# Redesigning a nanobody against a FERM domain

The surface this nanobody covers is a largely hydrophobic stretch of helices, bordered by a strand and a loop, on a FERM domain-containing protein from bony vertebrates (Euteleostomi).

Target sequence: MPNVLKVYLENGQTKAFRFESSTTVKDIVLTLQEKLSIRSIAHFALVLEEQYNLAKIHLLHEEELIAQVVQKRDSHDYRCLFRVCFVPRDPLDLLQEDPVAFEYLYLQVTLGLGEIMV

Starting nanobody: QVQLQESGGGLVQAGDSLRLSCAASGRTSSIFVMGWFRQAPGKEREFVAGIPWFGPRTHYADFVKGRFTISRDNVKNTVYLQMNSLKPEDTAVYYCAAVMLRGGMRIDELERYWGQGTQVTVSS

Predicted starting complex, target first:
């Protein structure tokens, strides 16, 4: 299989990224910033979602190597997601300064409401 | 800190309309999004409609587009769900939900609130 990472976006799209042994999580995040025209990337991260417990999310650190992330895990057990993980200081300022990021956050929060009901 | 009170449910005939209301009270200054979910007996809760507290964009589940409309009144801290052309399969308890955002939190620390629900029953 080629070295390809699938990343699931909150807008319903899936992006595929070819990677090499030196490709980091940060490299993928910055590529997504460019592709999505996000101005303020600091709110975003890659996370792994467990397929058997969708409430369990594992934050990937920016220095981690993609090759090692995928090697250590069975791909049937996880999806890689691109998500807002750090709340902006003021969501209204975000709407004005980075409406793409605002819409992403809005959809993520709205669609995720049912997943956290206990 | 925040209480959500739904109203407007009831028993109606197929084809009728209902308007649900959800009033938020308490510490409401950080409301980011409000929305409606529904749950029929023996089924999982499902998303119906959402509205951001700022900006124009609303979002609807595929099954309700064109029949239901979500709106808000920021002065009254209230959201509404106008439900037209009701069908028996719309029968469910409808829940209001709200998400609060404060700057500097992690996304997994979001404060989320649910109302007690209001029953909507649509007979054929």
């Amino acid at each position: 299989m080629p070295n390809v990472l699938k990343v699931y976006l909150e807008n319903g799209q899936t992006k595929a990224f070819r990677f090499e042994s030196s490709t980091t999580v940060k490299d993928i995040v910055l590529t997504l910033q460019e592709k999505l025209s996000i101005r303020s990337i600091a709110h975003f991260a890659l996370v792994l979602e467990e397929q058997y417990n969708l409430a369990k999310i594992h934050l990937l650190h920016e220095e981690e190597l993609i090759a090692q992330v995928v090697q250590k895990r069975d791909s049937h057990d996880y999806r890689c997601l691109f998500r807002v993980c750090f709340v902006p200081r003021d969501p209204l300022d975000l709407l004005q300064e980075d409406p793409v990021a605002f819409e992403y956050l809005y959809l993520q929060v709205t669609l995720g409401l049912g997943e956290i009901m206990v | 800190q925040v209480q959500l009170q739904e109203s407007g449910g009831g028993l109606v005939q197929a084809g009728d309309s209902l308007r649900l209301s959800c009033a938020a009270s308490g510490r409401t200054s950080s409301i980011f999004v409000m929305g409606w979910f529904r749950q029929a007996p023996g089924k999982e809760r499902e998303f119906v409609a959402g509205i951001p507290w700022f900006g124009p964009r609303t979002h609807y589940a595929d099954f309700v587009k064109g029949r239901f409309t979500i709106s808000r009144d920021n002065v009254k801290n209230t959201v509404y769900l106008q439900m037209n052309s009701l069908k028996p399969e719309d029968t469910a308890v409808y829940y209001c939900a709200a998400v609060m955002l404060r700057g500097g939190m992690r996304i997994d620390e979001l404060e989320r609130y649910w109302g007690q629900g209001t029953q909507v029953t649509v007979s054929s």

All structures and effects on binding here are computed, not measured. Numbering runs sequentially along each chain, without an antibody scheme. Each variant is built on and compared with the parent, the best design so far. Replaced residues belong to the binder, and the residues they touch belong to the target.

## I51V + P52T + F54I + G103D

In CDR2, Ile51 grazes target Tyr106, Pro52 packs against it, and Phe54 meets Leu92. Gly103, in CDR3, skims the Val87–Arg89 loop. Should these replacements go into affinity maturation?

Result: No; they are predicted to undermine binding severely. No reliable pose emerges, so contacts cannot identify the cause.

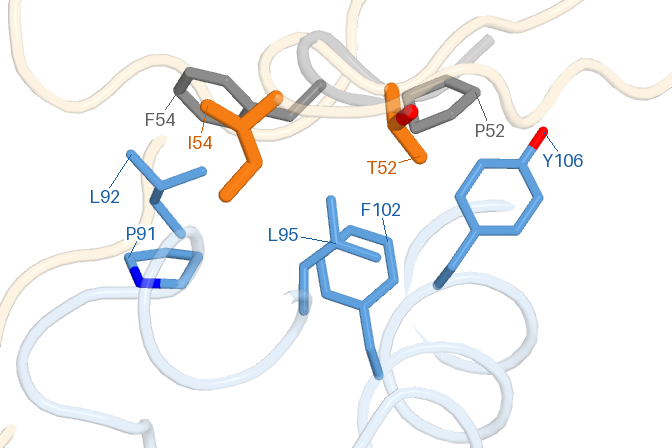
F54I and P52T near target Leu92, Phe102 and Tyr106, with old side chains gray, new ones orange and target residues blue. Dashes in these pictures mark polar contacts in a single prediction; the text counts only contacts that most of the models share.

## T58I

Thr58, in CDR2, only brushes target Tyr106. How does an isoleucine here fare against the parent?

Result: About equally, by prediction, and the parent stays. Ile58 is just as peripheral, so its extra hydrophobicity probably goes unused.

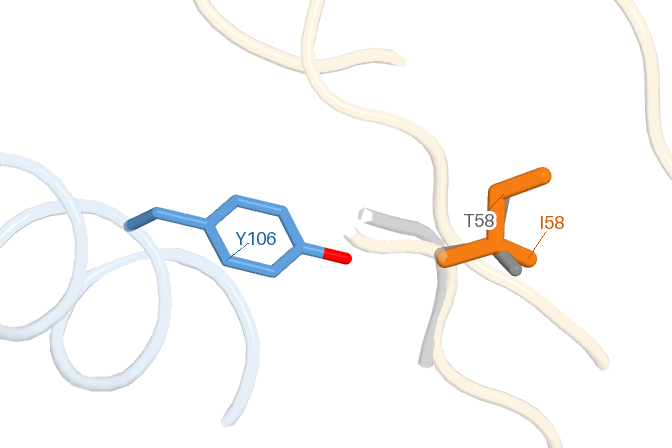
T58I beside target Tyr106.

## P52W + H59M + R102L + M105L

Pro52 and His59 rest against target Tyr106, which also hydrogen-bonds to the His59 backbone. In CDR3, Arg102 grazes Val87, while Met105 packs against it and pairs with its backbone. Would these replacements strengthen binding?

Result: No, predicted binding weakens sharply, with no dependable pose. Tryptophan may be too bulky for the proline's place, but this variant cannot isolate that.

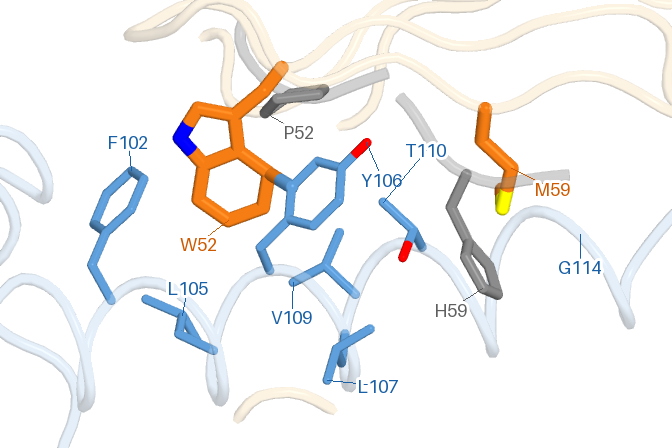
P52W and H59M near target Phe102, Tyr106 and Leu107.

## H59M + R106A

His59 holds target Tyr106 through packing and a backbone hydrogen bond. The binder's Arg106, in CDR3, lightly touches Leu59 and Cys85–Val87. Is binding gained or reduced?

Result: Gained, in the model, and this becomes the parent. Met59 keeps the Tyr106 contacts and adds Leu107 and Leu111, while Ala106 pairs backbones with Cys85. The pose shifts, costing the binder's framework residues Phe37 and Phe47 their packing. Methionine may suit the leucines, or losing arginine may let CDR3 settle closer.

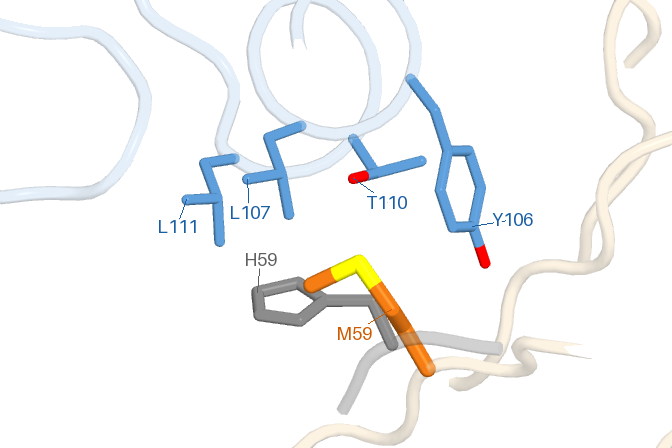
H59M among target Tyr106, Leu107, Thr110 and Leu111.

## P52N + V99M + L101Y + A106V

Pro52 now touches target Phe102 and Tyr106. In CDR3, Val99 meets Val109, Leu101 lies against Val87 and Pro91, and Ala106 bonds to the Cys85 backbone. Do these replacements undermine what the parent does well?

Result: Yes, predicted binding falls steeply and no trustworthy pose remains. Three larger side chains may crowd CDR3, or the loss of proline may unsettle CDR2.

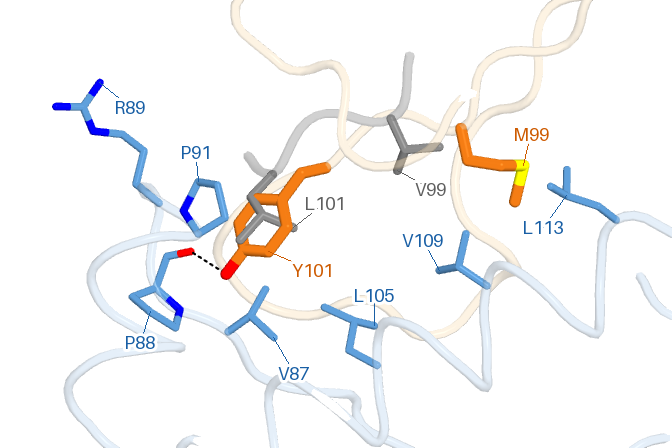
L101Y and V99M near target Val87, Pro91, Val109 and Leu113.

## G50S

Gly50, at the start of CDR2, hydrogen-bonds to target Tyr106 through its backbone. Should serine go forward here?

Result: Yes; it is predicted to boost binding and joins the parent. Ser50 keeps that bond and adds another to Tyr106 through its side chain. Binder Phe37 and Phe47 regain Leu113 and Thr110, respectively. A small hydroxyl group seems to fit here and give the tyrosine an extra polar partner.

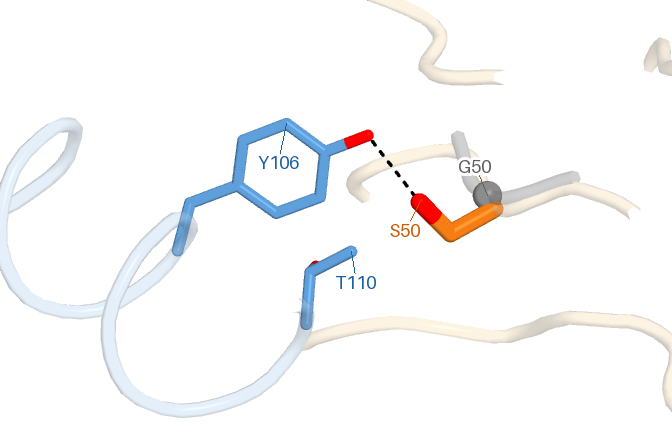
G50S beside target Tyr106 and Thr110.

## R57L + M59H

Arg57, in CDR2, forms a salt bridge with target Glu103, and both packs against Tyr106 and bonds to it through the backbone. Met59 touches Tyr106, Leu107 and Thr110. How does this variant compare?

Result: Its predicted binding is about equal, so the parent stays. Leu57 gives up both polar interactions but packs against Glu103 and Tyr106. His59 forms a backbone bond to Tyr106, and binder Ser50 gains a hydrogen bond to Thr110. Gains and losses may cancel.

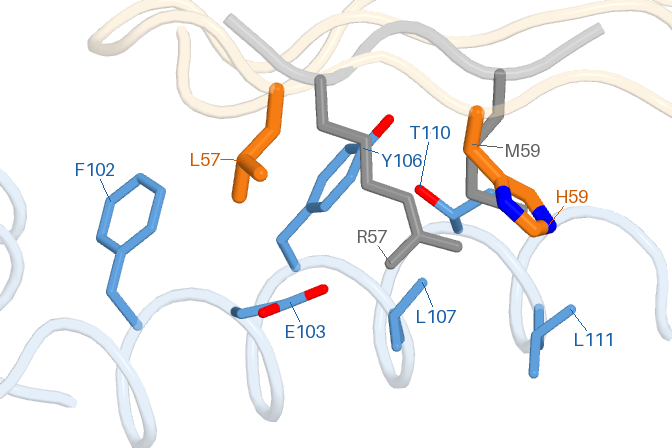
M59H and R57L near target Glu103, Tyr106 and Leu107.

## P52T

Pro52 sits against the ring of target Tyr106. Would threonine make binding stronger?

Result: No, it is predicted to become much weaker. Thr52 touches both Phe102 and Tyr106, but binder Phe54 loses Pro91 and Arg57 loses its backbone bond to Tyr106. Proline's rigidity probably holds CDR2 in shape, which could also help explain the earlier variants that replace it.

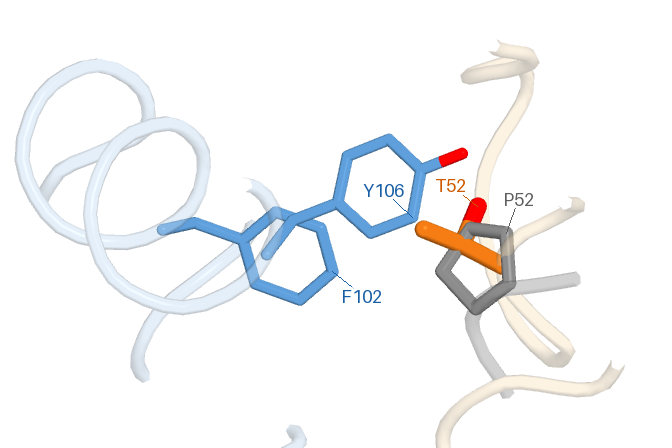
P52T beside target Phe102 and Tyr106.

## F54Y + I107Y

Phe54 covers target Pro91 and Leu92. Ile107, in CDR3, packs against the target's Ile57, Leu59 and Cys85. Do two tyrosines gain or reduce binding?

Result: Neither; the prediction is essentially unchanged, and the parent stays. Tyr54 keeps only Leu92. Tyr107 pairs backbones with Cys85, reaches Leu105, Gln108 and Val109, and hydrogen-bonds to the Gln108 backbone. Binder Ala106 loses its Cys85 bond, so CDR3 appears to trade one arrangement for another.

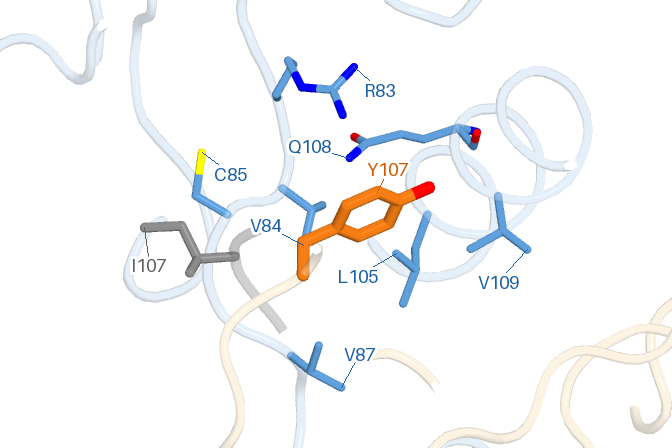
I107Y near target Cys85, Leu105, Gln108 and Val109, with the old binder laid onto the new pose.

## R112N

Arg112, late in CDR3, leans on target Leu113 and Ile116. Does asparagine undermine the parent's hold?

Result: No, it keeps pace in the prediction, though it is not adopted. Asn112 retains only Leu113, suggesting that neither the charge nor the reach to Ile116 matters much.

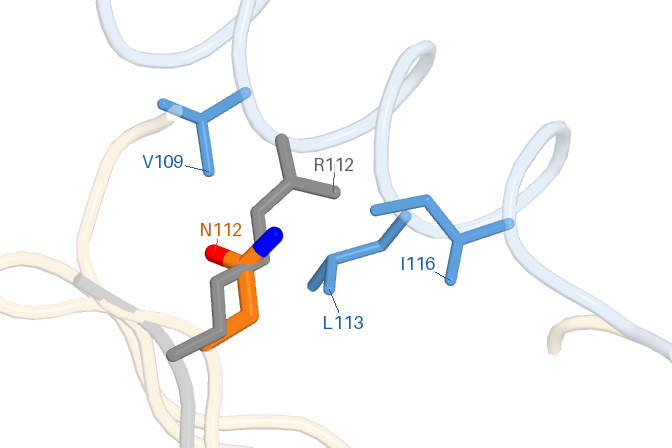
R112N near target Leu113 and Ile116.

## F32A + R112P

Phe32, in CDR1, nestles among target Pro91, Phe102, Leu105, Tyr106 and Val109. Arg112 touches Leu113 and Ile116. Should this pair go into maturation?

Result: No; predicted binding drops drastically, leaving no credible pose. Alanine would leave the aromatic ring's hydrophobic niche empty, a likely cause, although proline could also distort CDR3.

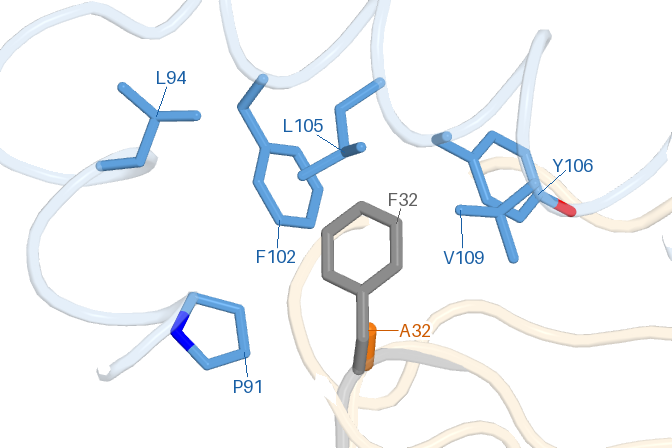
F32A among target Pro91, Phe102, Leu105, Tyr106 and Val109.

## L101Y + G104M

Leu101 packs against target Val87 and Pro91, and Gly104, also in CDR3, pairs backbones with Val87. How does this variant fare?

Result: Worse, by prediction. Tyr101 spreads across Val87–Pro91 and Leu105 and hydrogen-bonds to the Pro88 backbone, but Met104 loses the pairing and only grazes Cys85 and Val87. The wider contact may not repay the loss of a flexible glycine and its bond.

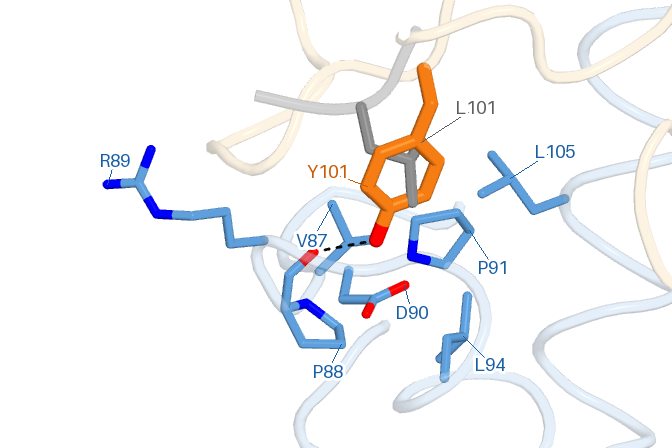
L101Y near target Val87–Pro91 and Leu105.

## R57V

Arg57 pairs its charge with target Glu103 and also engages Tyr106. Would valine strengthen binding?

Result: No, predicted binding stays about the same, and the parent is kept. Val57 preserves the packing and backbone bond with Tyr106. The salt bridge appears dispensable, perhaps because water competes for both charges.

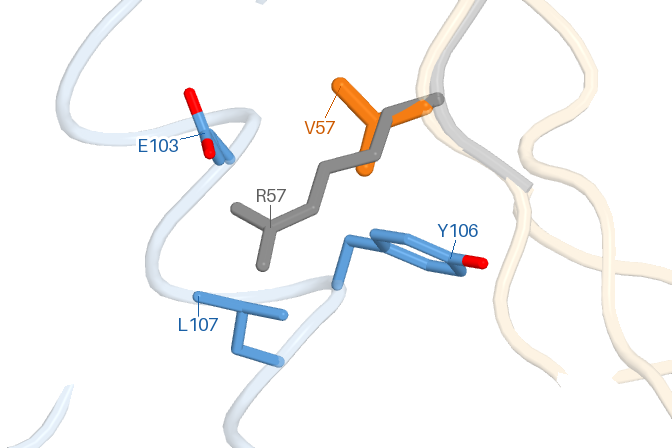
R57V near target Glu103 and Tyr106.

## R57I + L101N

Arg57 engages target Glu103 and Tyr106, while Leu101 covers Val87 and Pro91. Is binding gained or reduced?

Result: Reduced, in the model. Ile57 packs against Glu103 and Tyr106. Asn101 keeps Pro91 and bonds to the Pro88 backbone but leaves Val87, and binder Gly104 and Phe32 lose Val87 and Tyr106, respectively. Since position 57 tolerates valine, polar asparagine on a nonpolar patch is the likelier cause, though unproven.

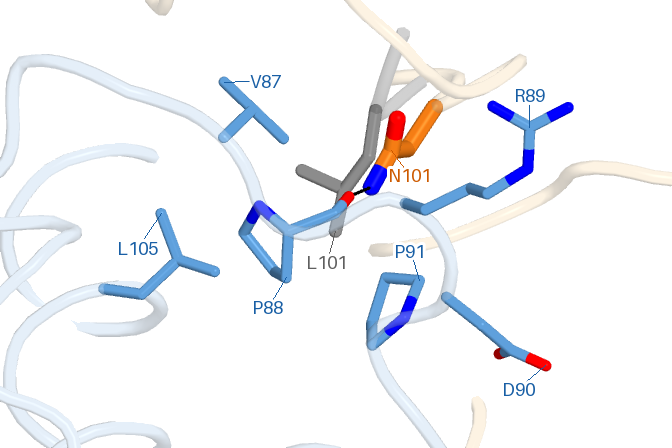
L101N near target Val87, Pro88 and Pro91.

## F54I + R57L + M59H + D108P

Phe54 covers target Pro91 and Leu92, Arg57 engages Glu103 and Tyr106, and Met59 touches Tyr106, Leu107 and Thr110. Asp108, in CDR3, skims the target's Ala55 and Ile57. Do these replacements undermine the parent's strengths?

Result: No, they are predicted to build on them, giving a new parent. Ile54 packs against Leu92 and Leu95, Leu57 reaches Phe102, His59 bonds to Tyr106 through its backbone, and Pro108 meets Val87. Binder Phe32 and Trp53 also gain Leu92. R57L + M59H was neutral by itself, so the benefit may come from F54I, D108P or the combination, plausibly through better hydrophobic packing.

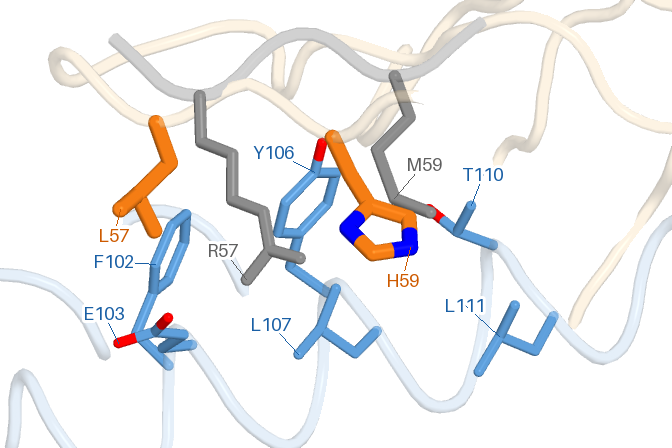
M59H and R57L near target Phe102, Glu103, Tyr106 and Leu107.

## I54T + V99P

Ile54 lies against target Leu92 and Leu95, and Val99 against Val109 and Leu113. Should this pair be carried forward?

Result: No; it is predicted to weaken binding greatly. Both positions keep their partners and Thr54 adds Phe102, so the contacts do not explain the drop. A hydroxyl among leucines or a proline straining the base of CDR3 could be responsible.

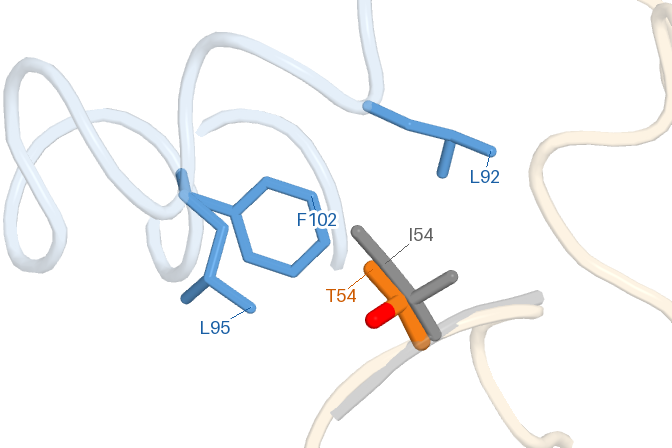
I54T among target Leu92, Leu95 and Phe102.

## S50T + G55S + H59L + G103S

Ser50 hydrogen-bonds to target Tyr106 and Thr110, and Gly55, in CDR2, grazes Leu95. His59 touches Tyr106 and Leu107, while Gly103 pairs backbones with Arg89. How does this variant fare against the parent?

Result: Predicted binding is worse. Ser55 reaches Phe102 and Leu59 adds Thr110, but Thr50 loses the Thr110 hydrogen bond and Ser103 merely packs against Arg89. Binder Phe32 and Trp53 also release Leu92. The lost bonds may outweigh the new packing.

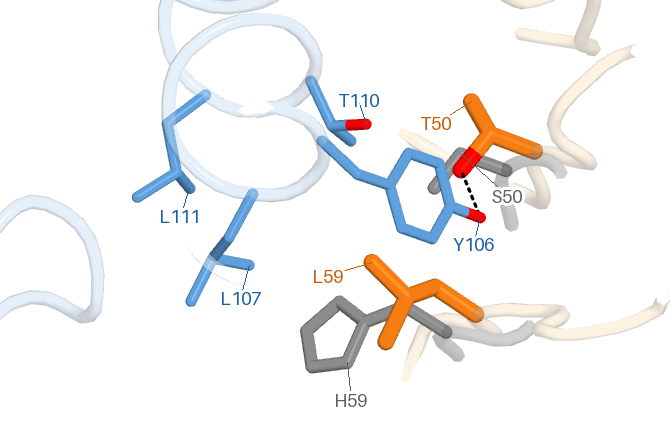
S50T and H59L near target Tyr106, Leu107 and Thr110.

## What this target wants from a binder

The best design carries G50S + F54I + R57L + R106A + D108P, with position 59 back to histidine. It is predicted to bind far better than the starting nanobody, with moderate confidence in the modelled interface.

Final sequence: QVQLQESGGGLVQAGDSLRLSCAASGRTSSIFVMGWFRQAPGKEREFVASIPWIGPLTHYADFVKGRFTISRDNVKNTVYLQMNSLKPEDTAVYYCAAVMLRGGMAIPELERYWGQGTQVTVSS

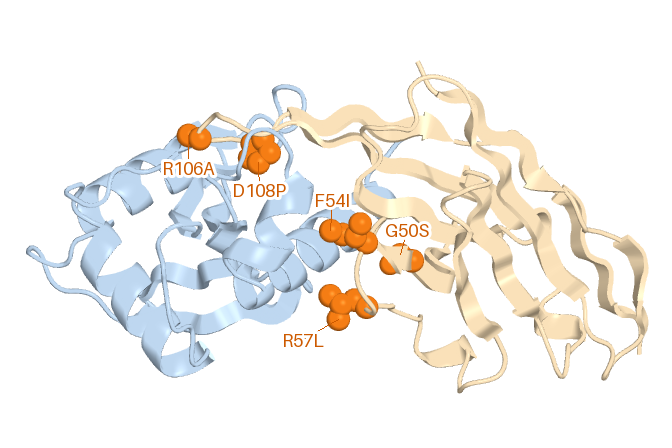
The final complex, with the target pale blue, the binder pale orange and side chains that differ from the start as orange spheres.

The predictions favor surrounding target Tyr106 with an aromatic ring at binder position 32, a small hydroxyl at 50 and proline at 52. Single replacements support the last two directly. Nonpolar side chains appear to suit the rest: Ile54 on target Leu92 and Leu95, Val99 on Val109 and Leu113, Leu101 on Pro91 and Leu105, and framework Phe37 and Phe47 on Leu113 and Thr110. Along the target's Phe86–Arg89 loop, the favored CDR3 makes backbone hydrogen bonds through Gly103, Gly104 and Ala106, with Pro108 against Val87.

Binder positions 57, 58 and 112 look more forgiving, and the salt bridge to target Glu103 seems optional. The predictions argue most clearly against replacing Pro52. More tentatively, they disfavor shrinking Phe32, putting small polar residues at 54 or 101, placing proline at 99, and enlarging the glycines at 103 and 104.